Designing a minibinder against Fmp46p

The target is Fmp46p from Zygosaccharomyces, or possibly one domain of it: MSLFRSLQHQPRVITLFTHSLQQNSSQRILESLRANTSGEFKLELVSKFPTLDQLRYMQSVNPTILLAQVPNVKSLLAKPSHDSIFHSELEKCVKGGQWNPSSSMWVDWEKQRMGNERYE

The starting binder has 89 residues: NSPYSIEEQVEMTAESIDYIFSLERKGKDPNEIIPVVKEALKKAQAALKEAENLGSSDAPQLELEIQYLKILLKEQRAKAARKAASGLQ

Backbone model:
């Protein structure tokens, strides 16, 4: 959905996967993304758990960051793409232990970068 | 009720956020940005109320967008106040 559409309609998309912007860690990430001057991009906010295709991509980019944000990522990568987790709200994933509530995760799809700290 | 579906209203809110972001990157005067943020926030809050009444699964995405718009509004108001205090009008 979002990645394919974003590449067709915008030069670059950075996606912020977050269950809430009320915590300081998420706000620090958001502030750094808004202050970024490295080029034009569209900021996409997403309240839903990544799709299986997105998880596979993230695993190839930075498995350490992904594991920190998604503690059970190994078992999730083995699931079918239609598993309900890939349609789940991040708030529910926090309650189920599938999403680390102490941070959020940004992905710069075009530059093949991701993180759970300030964008740089 | 809006003539647009909740999903469409989520997308329209995201487009407004993208537009506001583009205004910030262009260095627009915060006093010009504030009304744009306020209108987007008003529409998003109405959409959330509708989504909650309908039991829409898109309500959490709207809540996230509203949280962002409130942050933007607070920050633009702070920038406007600093500009007024510094005499850079």

The site on the target includes a helix bearing Gln27, Leu30 and Arg34, strand residues Lys42, Leu43, Leu45 and Val46, and the neighboring loops. The binder's first helix faces the stretch from Arg34 to Lys42, while its third lies across Leu21, Leu45 and their surroundings. All structures and changes in binding here are computed, not measured. Each round is compared with the working design, the best binder up to that point.

Round 1. When R25W is introduced, the complex is predicted to be tighter. Binder Arg25 hydrogen-bonds to the backbone of target Asn36 and Gly39, whereas tryptophan rests against Gly39. Glycine leaves the backbone exposed, which may suit a broad, flat ring. The gain comes even though binder Phe21 loses touch with target Phe41, and binder Ile71 with target Gln27. Trp25 joins the working design.

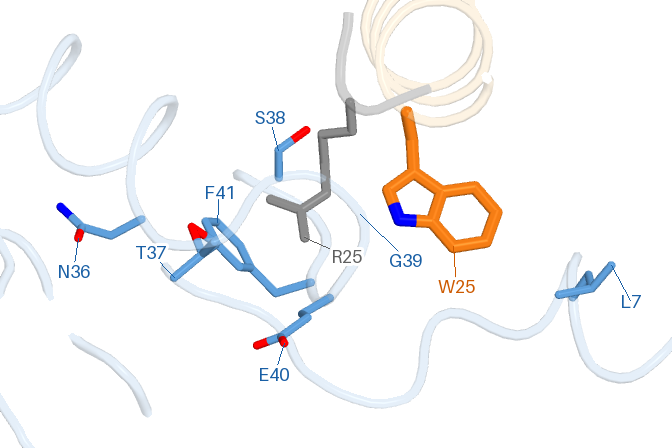
R25W beside target Asn36, Gly39, Glu40 and Phe41, with the old side chain gray, the new one orange and target residues blue. The close-ups each come from a single predicted structure, whose polar contacts are dashed; the text goes by what most predictions agree on, which may be fewer bonds.

Round 2. K28E is neutral for predicted binding. Neither side chain at this binder loop position keeps a contact with the target, which probably explains why reversing the charge matters so little. Lys28 stays.

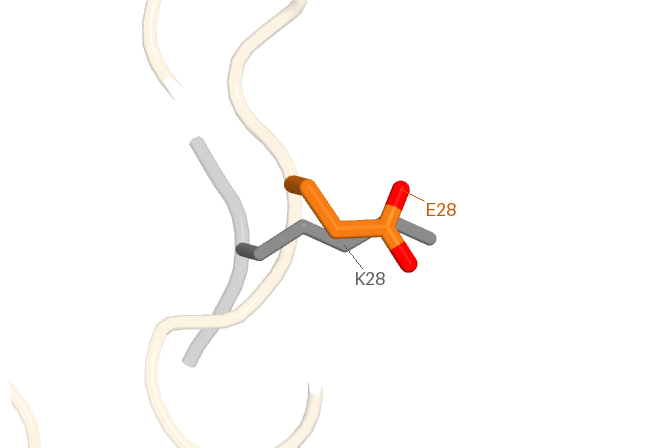
K28E, with no target residue near enough to draw.

Round 3. The L64Q variant is predicted to bind far worse and is dropped. Binder Leu64 nestles among target Thr18, Ser20, Leu21, Leu45, Val46 and Ser47; with glutamine, the binder has no reliable placement. A polar amide is probably a poor fit for this partly greasy patch, where it would shed water with little in return.

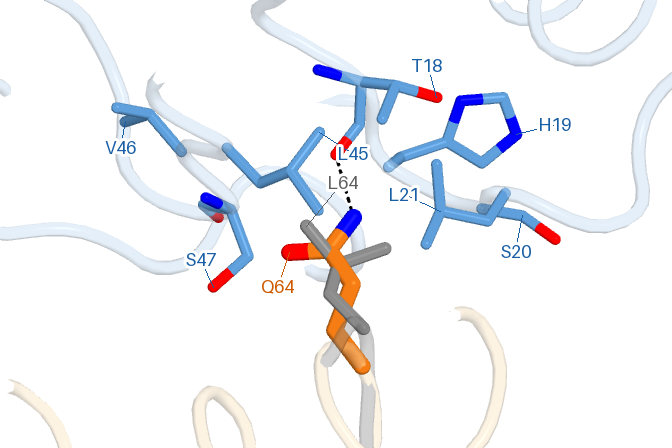
L64Q among target Thr18, Ser20, Leu21, Leu45, Val46 and Ser47.

Round 4. F21T+L64E+Y68G+E75I is predicted to be highly detrimental, and no dependable complex emerges. The binder gains a charge at position 64 and loses the Tyr68 ring, which covers target Leu21, Leu30, Leu43 and Leu45. Also gone are binder Glu75's salt bridge to target Arg34 and binder Phe21's faint contact there. No single mutation can be blamed, and none is kept.

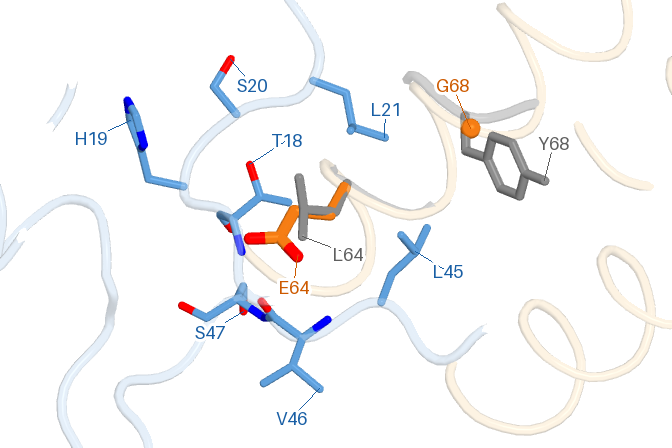
L64E and Y68G laid onto the earlier design's pose, near target Thr18, Leu21, Leu45 and Val46.

Round 5. F21R+E24I+P60D+L64G looks like a large step backward in the model, which cannot place it with confidence. Glycine strips away binder Leu64's packing, and isoleucine cannot replace binder Glu24's salt bridge to target Arg34. The binder's new Arg21 and Asp60 may also meet like charges, at target Arg34 and Glu89 respectively. The set is discarded.

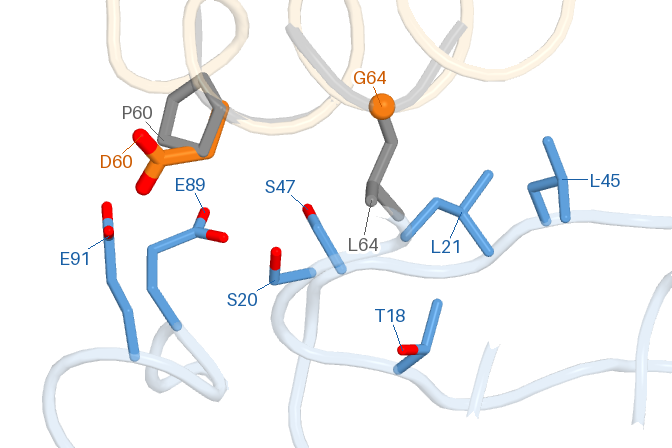
L64G and P60D laid onto the earlier design's pose, near target Leu21, Leu45, Ser47 and Glu89.

Round 6. With Q67M, the predicted complex is weaker. Methionine still lies against target Leu21 and Gln22, but it cannot make binder Gln67's hydrogen bond to the Leu21 backbone. Since the packing survives, that bond is the likely loss, and Gln67 stays.

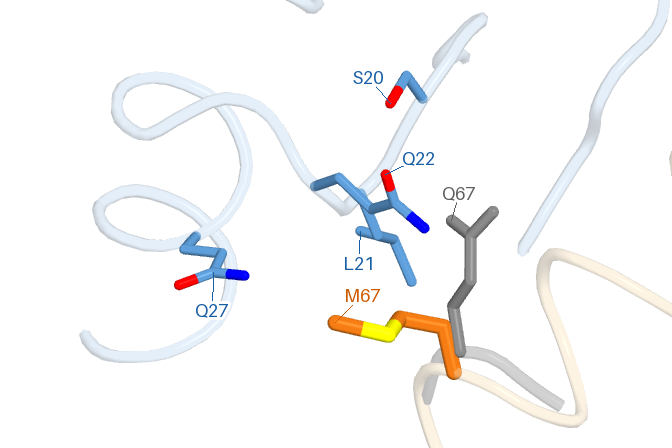
Q67M beside target Ser20, Leu21, Gln22 and Gln27.

Round 7. E24M+Q67K+L88S is strongly unfavorable for predicted binding and is set aside. Binder Leu88 has no lasting target contact, but the other mutations remove the acid paired with target Arg34 and the amide bonded to the backbone of target Leu21. Either could contribute, though the variant's placement is too uncertain to tell.

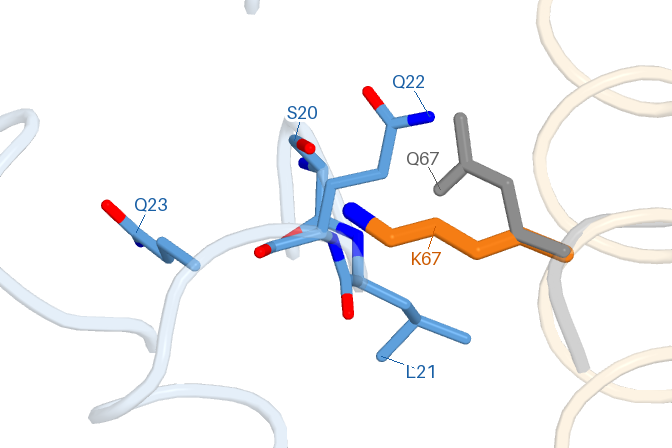
Q67K laid onto the earlier design's pose, near target Ser20, Leu21, Gln22 and Gln23.

Round 8. The E24R variant is another drop, with far worse predicted binding and no trustworthy binding mode. This time position 24 of the binder changes alone. Its salt bridge to target Arg34 presumably gives way to repulsion between arginines. Compare round 2: a charge reversal seems to matter when the charge has a partner.

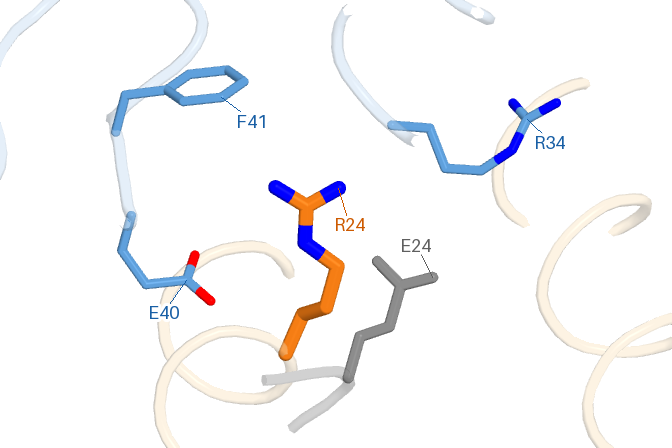
E24R near target Arg34, Glu40 and Phe41.

Round 9. Applied to the working design, D18L+E24M+Q61E+Y68F is predicted to be very damaging, and is rejected. The binder loses Asp18 beside target Lys42, the Glu24 salt bridge, and the Gln61 amide that bonds to target Leu45 and Ser47. Phenylalanine keeps binder Tyr68's ring but lacks the hydroxyl that probably bonds to target Arg34. With no credible complex, these losses cannot be weighed separately.

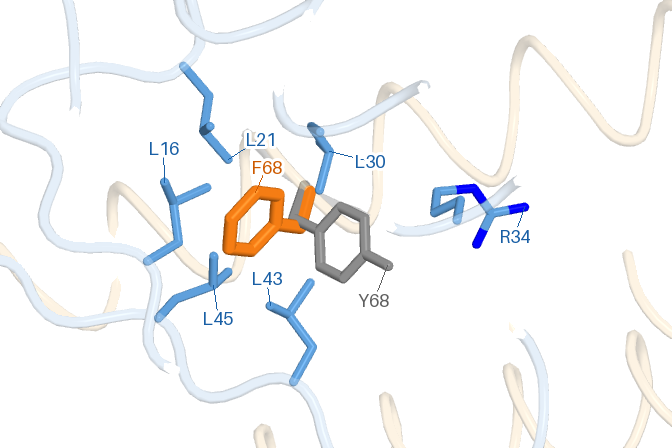
Y68F laid onto the earlier design's pose, near target Leu21, Leu30, Arg34, Leu43 and Leu45.

Round 10. A14S+L54E+E63K+L88G looks like a large improvement in the model. None of these binder positions holds a target contact before or after. Elsewhere, binder Phe21 regains target Phe41, while binder Tyr68 stops packing against target Arg34. These small changes do not explain the gain. An effect on the binder's own fold or surface is possible, but no mutation can be singled out. All four enter the working design.

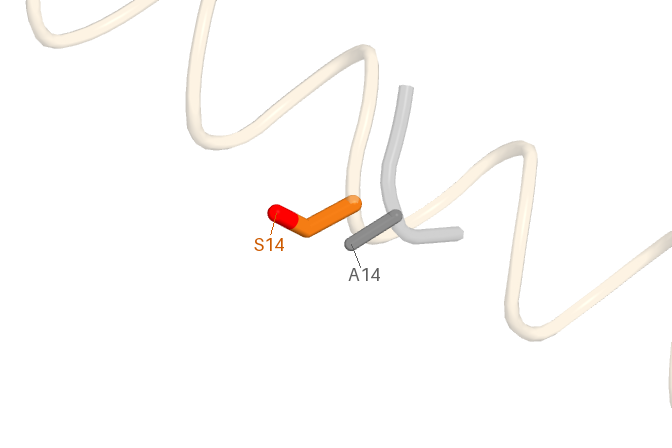
A14S, with no target residue within drawing range.

Round 11. When T13S+V36P+A78K is introduced, the modelled complex is tighter. Again the mutated residues make no stable contact with the target. Binder Phe21 now leans on target Arg34 and Leu43, and binder Ile71 returns to target Gln27. Meanwhile, binder Tyr68 gives up target Leu21 and Leu43, along with its hydrogen bond to Arg34. The helices may be seated slightly differently, though the cause is unclear. All three mutations are carried forward.

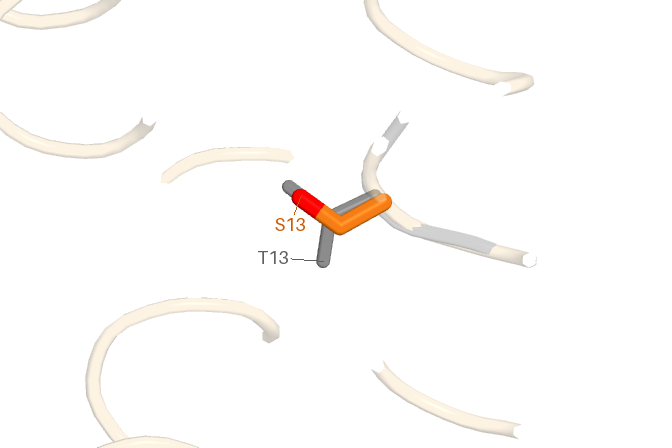
T13S, with no target residue close enough to show.

Round 12. E15A+E24Q+Q67H+E75T is highly unfavorable for predicted binding, leaving the binder without a reliable position. By now binder Glu75 only grazes target Arg34, and binder Glu15 has no regular partner. Likelier causes are neutralizing binder Glu24, even with a similarly shaped amide, and replacing binder Gln67 with a ring that may miss the target backbone. Nothing is kept.

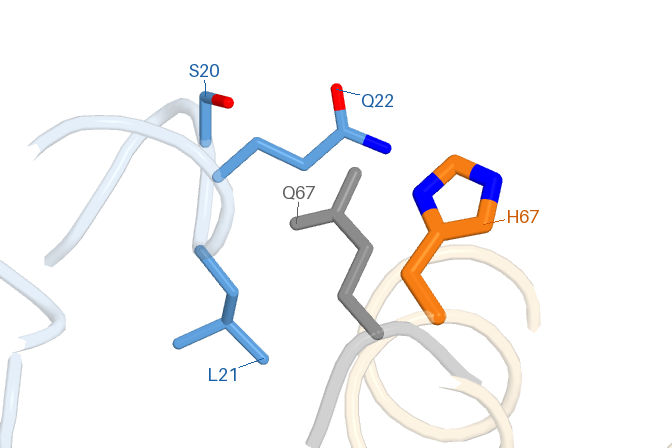
Q67H near target Ser20, Leu21 and Gln22.

Round 13. The D18Q+E24Q+Q67F variant is predicted to bind far worse and is dropped. Binder Asp18 now forms a salt bridge with target Lys42, so the glutamines cancel both that pairing and the one with target Arg34. Phenylalanine also cannot hydrogen-bond as binder Gln67 does. These combined losses may be why no convincing complex forms.

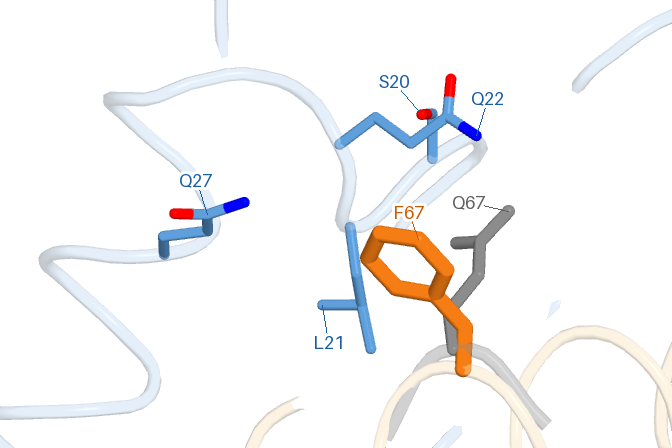
Q67F near target Ser20, Leu21, Gln22 and Gln27.

Round 14. E15Q+S57F+Q61E+L64F is predicted to be strongly detrimental and is not adopted. Binder Gln61 hydrogen-bonds to the backbone of target Leu45 and Ser47, and to Ser47 itself; glutamate holds none of these contacts, perhaps because it lacks an amide donor. Binder Phe64 keeps most of leucine's neighbors but loses target Ser20, and may be too bulky. Binder positions 15 and 57 end up without partners. New packing from the first helix onto target Leu33 and Arg34 does not compensate.

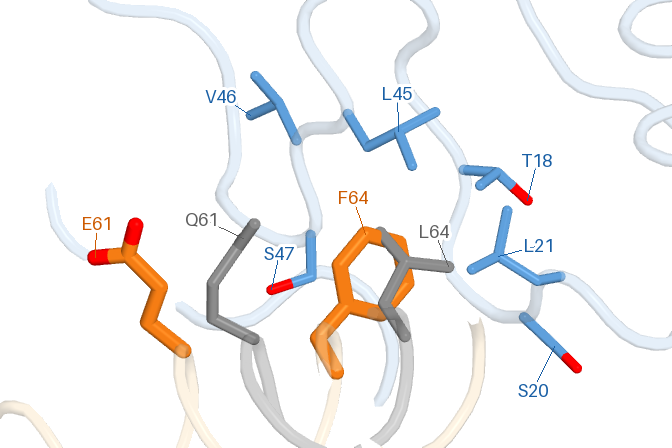
L64F and Q61E near target Thr18, Ser20, Leu21, Leu45, Val46 and Ser47.

Round 15. S16G+Y19F+E24M+W25K looks like a major step backward in the prediction. Binder Met24 touches target Arg34 but cannot pair with its charge. Binder Lys25 trades tryptophan's packing on target Gly39 and Glu40 for contact with Arg34 and Phe41, plus the backbone hydrogen bonds that arginine once made. As in round 1, those bonds accompany the poorer design, although here the lost salt bridge could be responsible. Binder positions 16 and 19 stay out of contact, but glycine may loosen the helix. The working design stands.

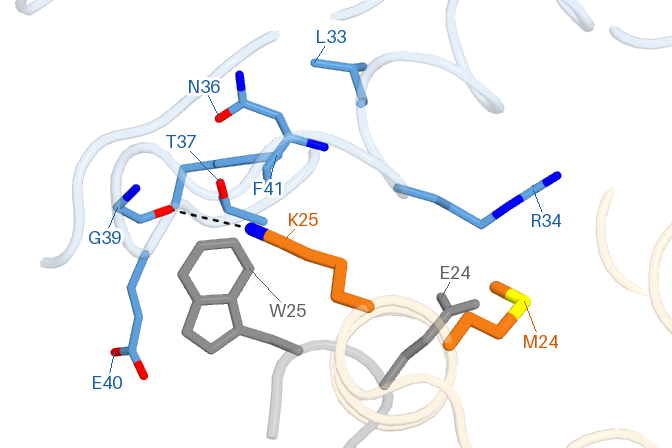
W25K and E24M near target Arg34, Asn36, Gly39, Glu40 and Phe41.

Round 16. With F21H+S57A+Q67Y, the predicted complex is weaker and the binder shifts. Binder His21 keeps target Leu43 but loses Arg34 and Phe41, while binder Ala57 only brushes the target. Binder Tyr67 hydrogen-bonds to target Gln27 instead of the Leu21 backbone. That exchange and renewed contacts from binder Tyr68 apparently fail to offset the losses, so the set is left behind.

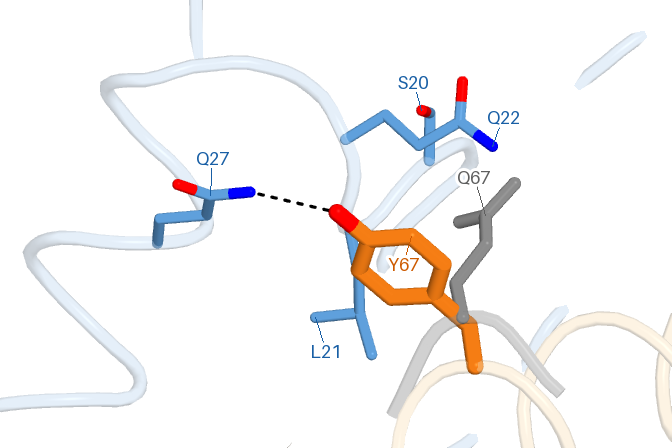
Q67Y beside target Ser20, Leu21, Gln22 and Gln27.

Round 17. F21Y+Q67N+E75R is very unfavorable for predicted binding and is discarded. With no dependable structure, the reasons are guesses. Binder Tyr21 may push a hydroxyl toward target Phe41 and Leu43, binder Asn67 may be too short to reach the target backbone, and binder Arg75 may repel target Arg34.

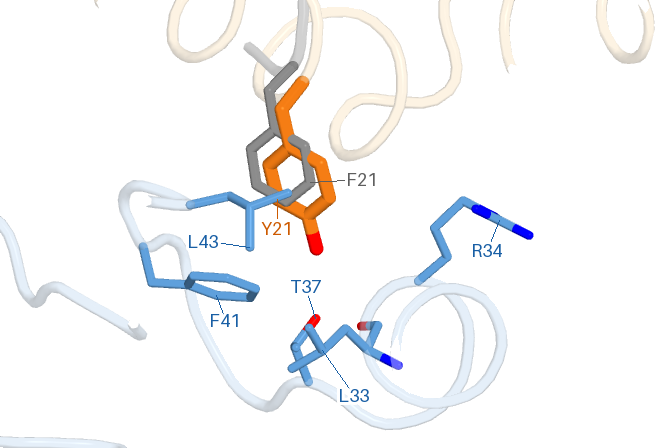
F21Y near target Leu33, Arg34, Thr37, Phe41 and Leu43.

Round 18. The D18E+S22P+I71M variant is predicted to bind worse and is dropped. Binder Glu18 preserves the salt bridge to target Lys42, while binder Met71 keeps target Gln27 but loses Leu30. Binder Pro22 newly touches target Glu40, though proline may distort its helix. The binder shifts, bringing its Tyr19 against target Leu43 and Leu45, at the cost of the Glu24 salt bridge and Trp25's packing.

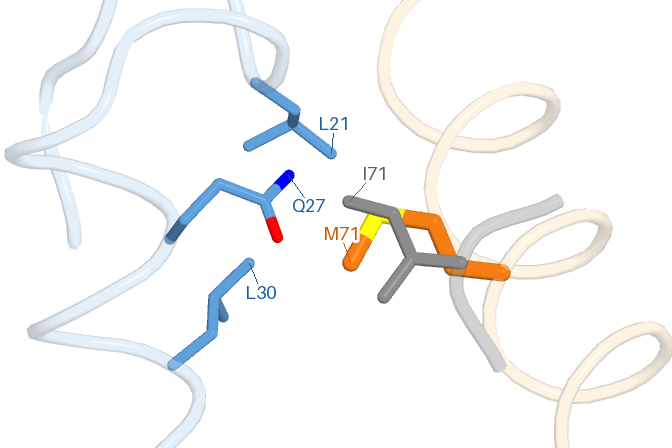
I71M beside target Leu21, Gln27 and Leu30.

The best design overall comes from round 11. It carries T13S+A14S+R25W+V36P+L54E+E63K+A78K+L88G and is predicted to bind far better than the starting binder, with a confidently modelled interface.

Its sequence is: NSPYSIEEQVEMSSESIDYIFSLEWKGKDPNEIIPPVKEALKKAQAALKEAENEGSSDAPQLKLEIQYLKILLKEQRKKAARKAASGGQ

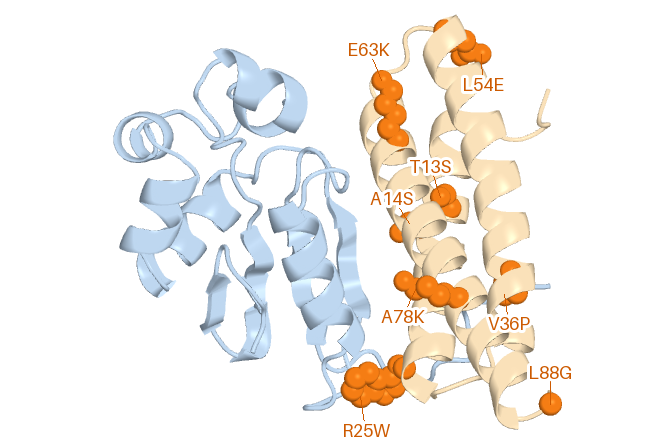
The whole final complex, with the target pale blue, the binder pale orange and side chains that differ from the start as orange spheres.

For this target, the predictions favor a binder with leucine at 64 over target Leu21, Leu45 and Val46, and glutamate at 24 facing target Arg34. They also favor glutamine at 67 to reach the backbone of target Leu21, and tryptophan at 25 against target Gly39 and Glu40. Each of these choices is supported by a single mutation.

Other preferences are less certain, because those binder positions change only in combination. They are an acid at 18 for target Lys42, glutamine at 61 for the backbone of target Leu45 and Ser47, and hydrophobic packing from binder Phe21, Tyr68 and Ile71. Changes away from the contact surface can also improve predicted binding, for reasons that remain unclear. Above all, the predictions favor avoiding a polar residue at binder position 64, any loss of the negative charge at 24, and side chains at 67 that give up the backbone hydrogen bond.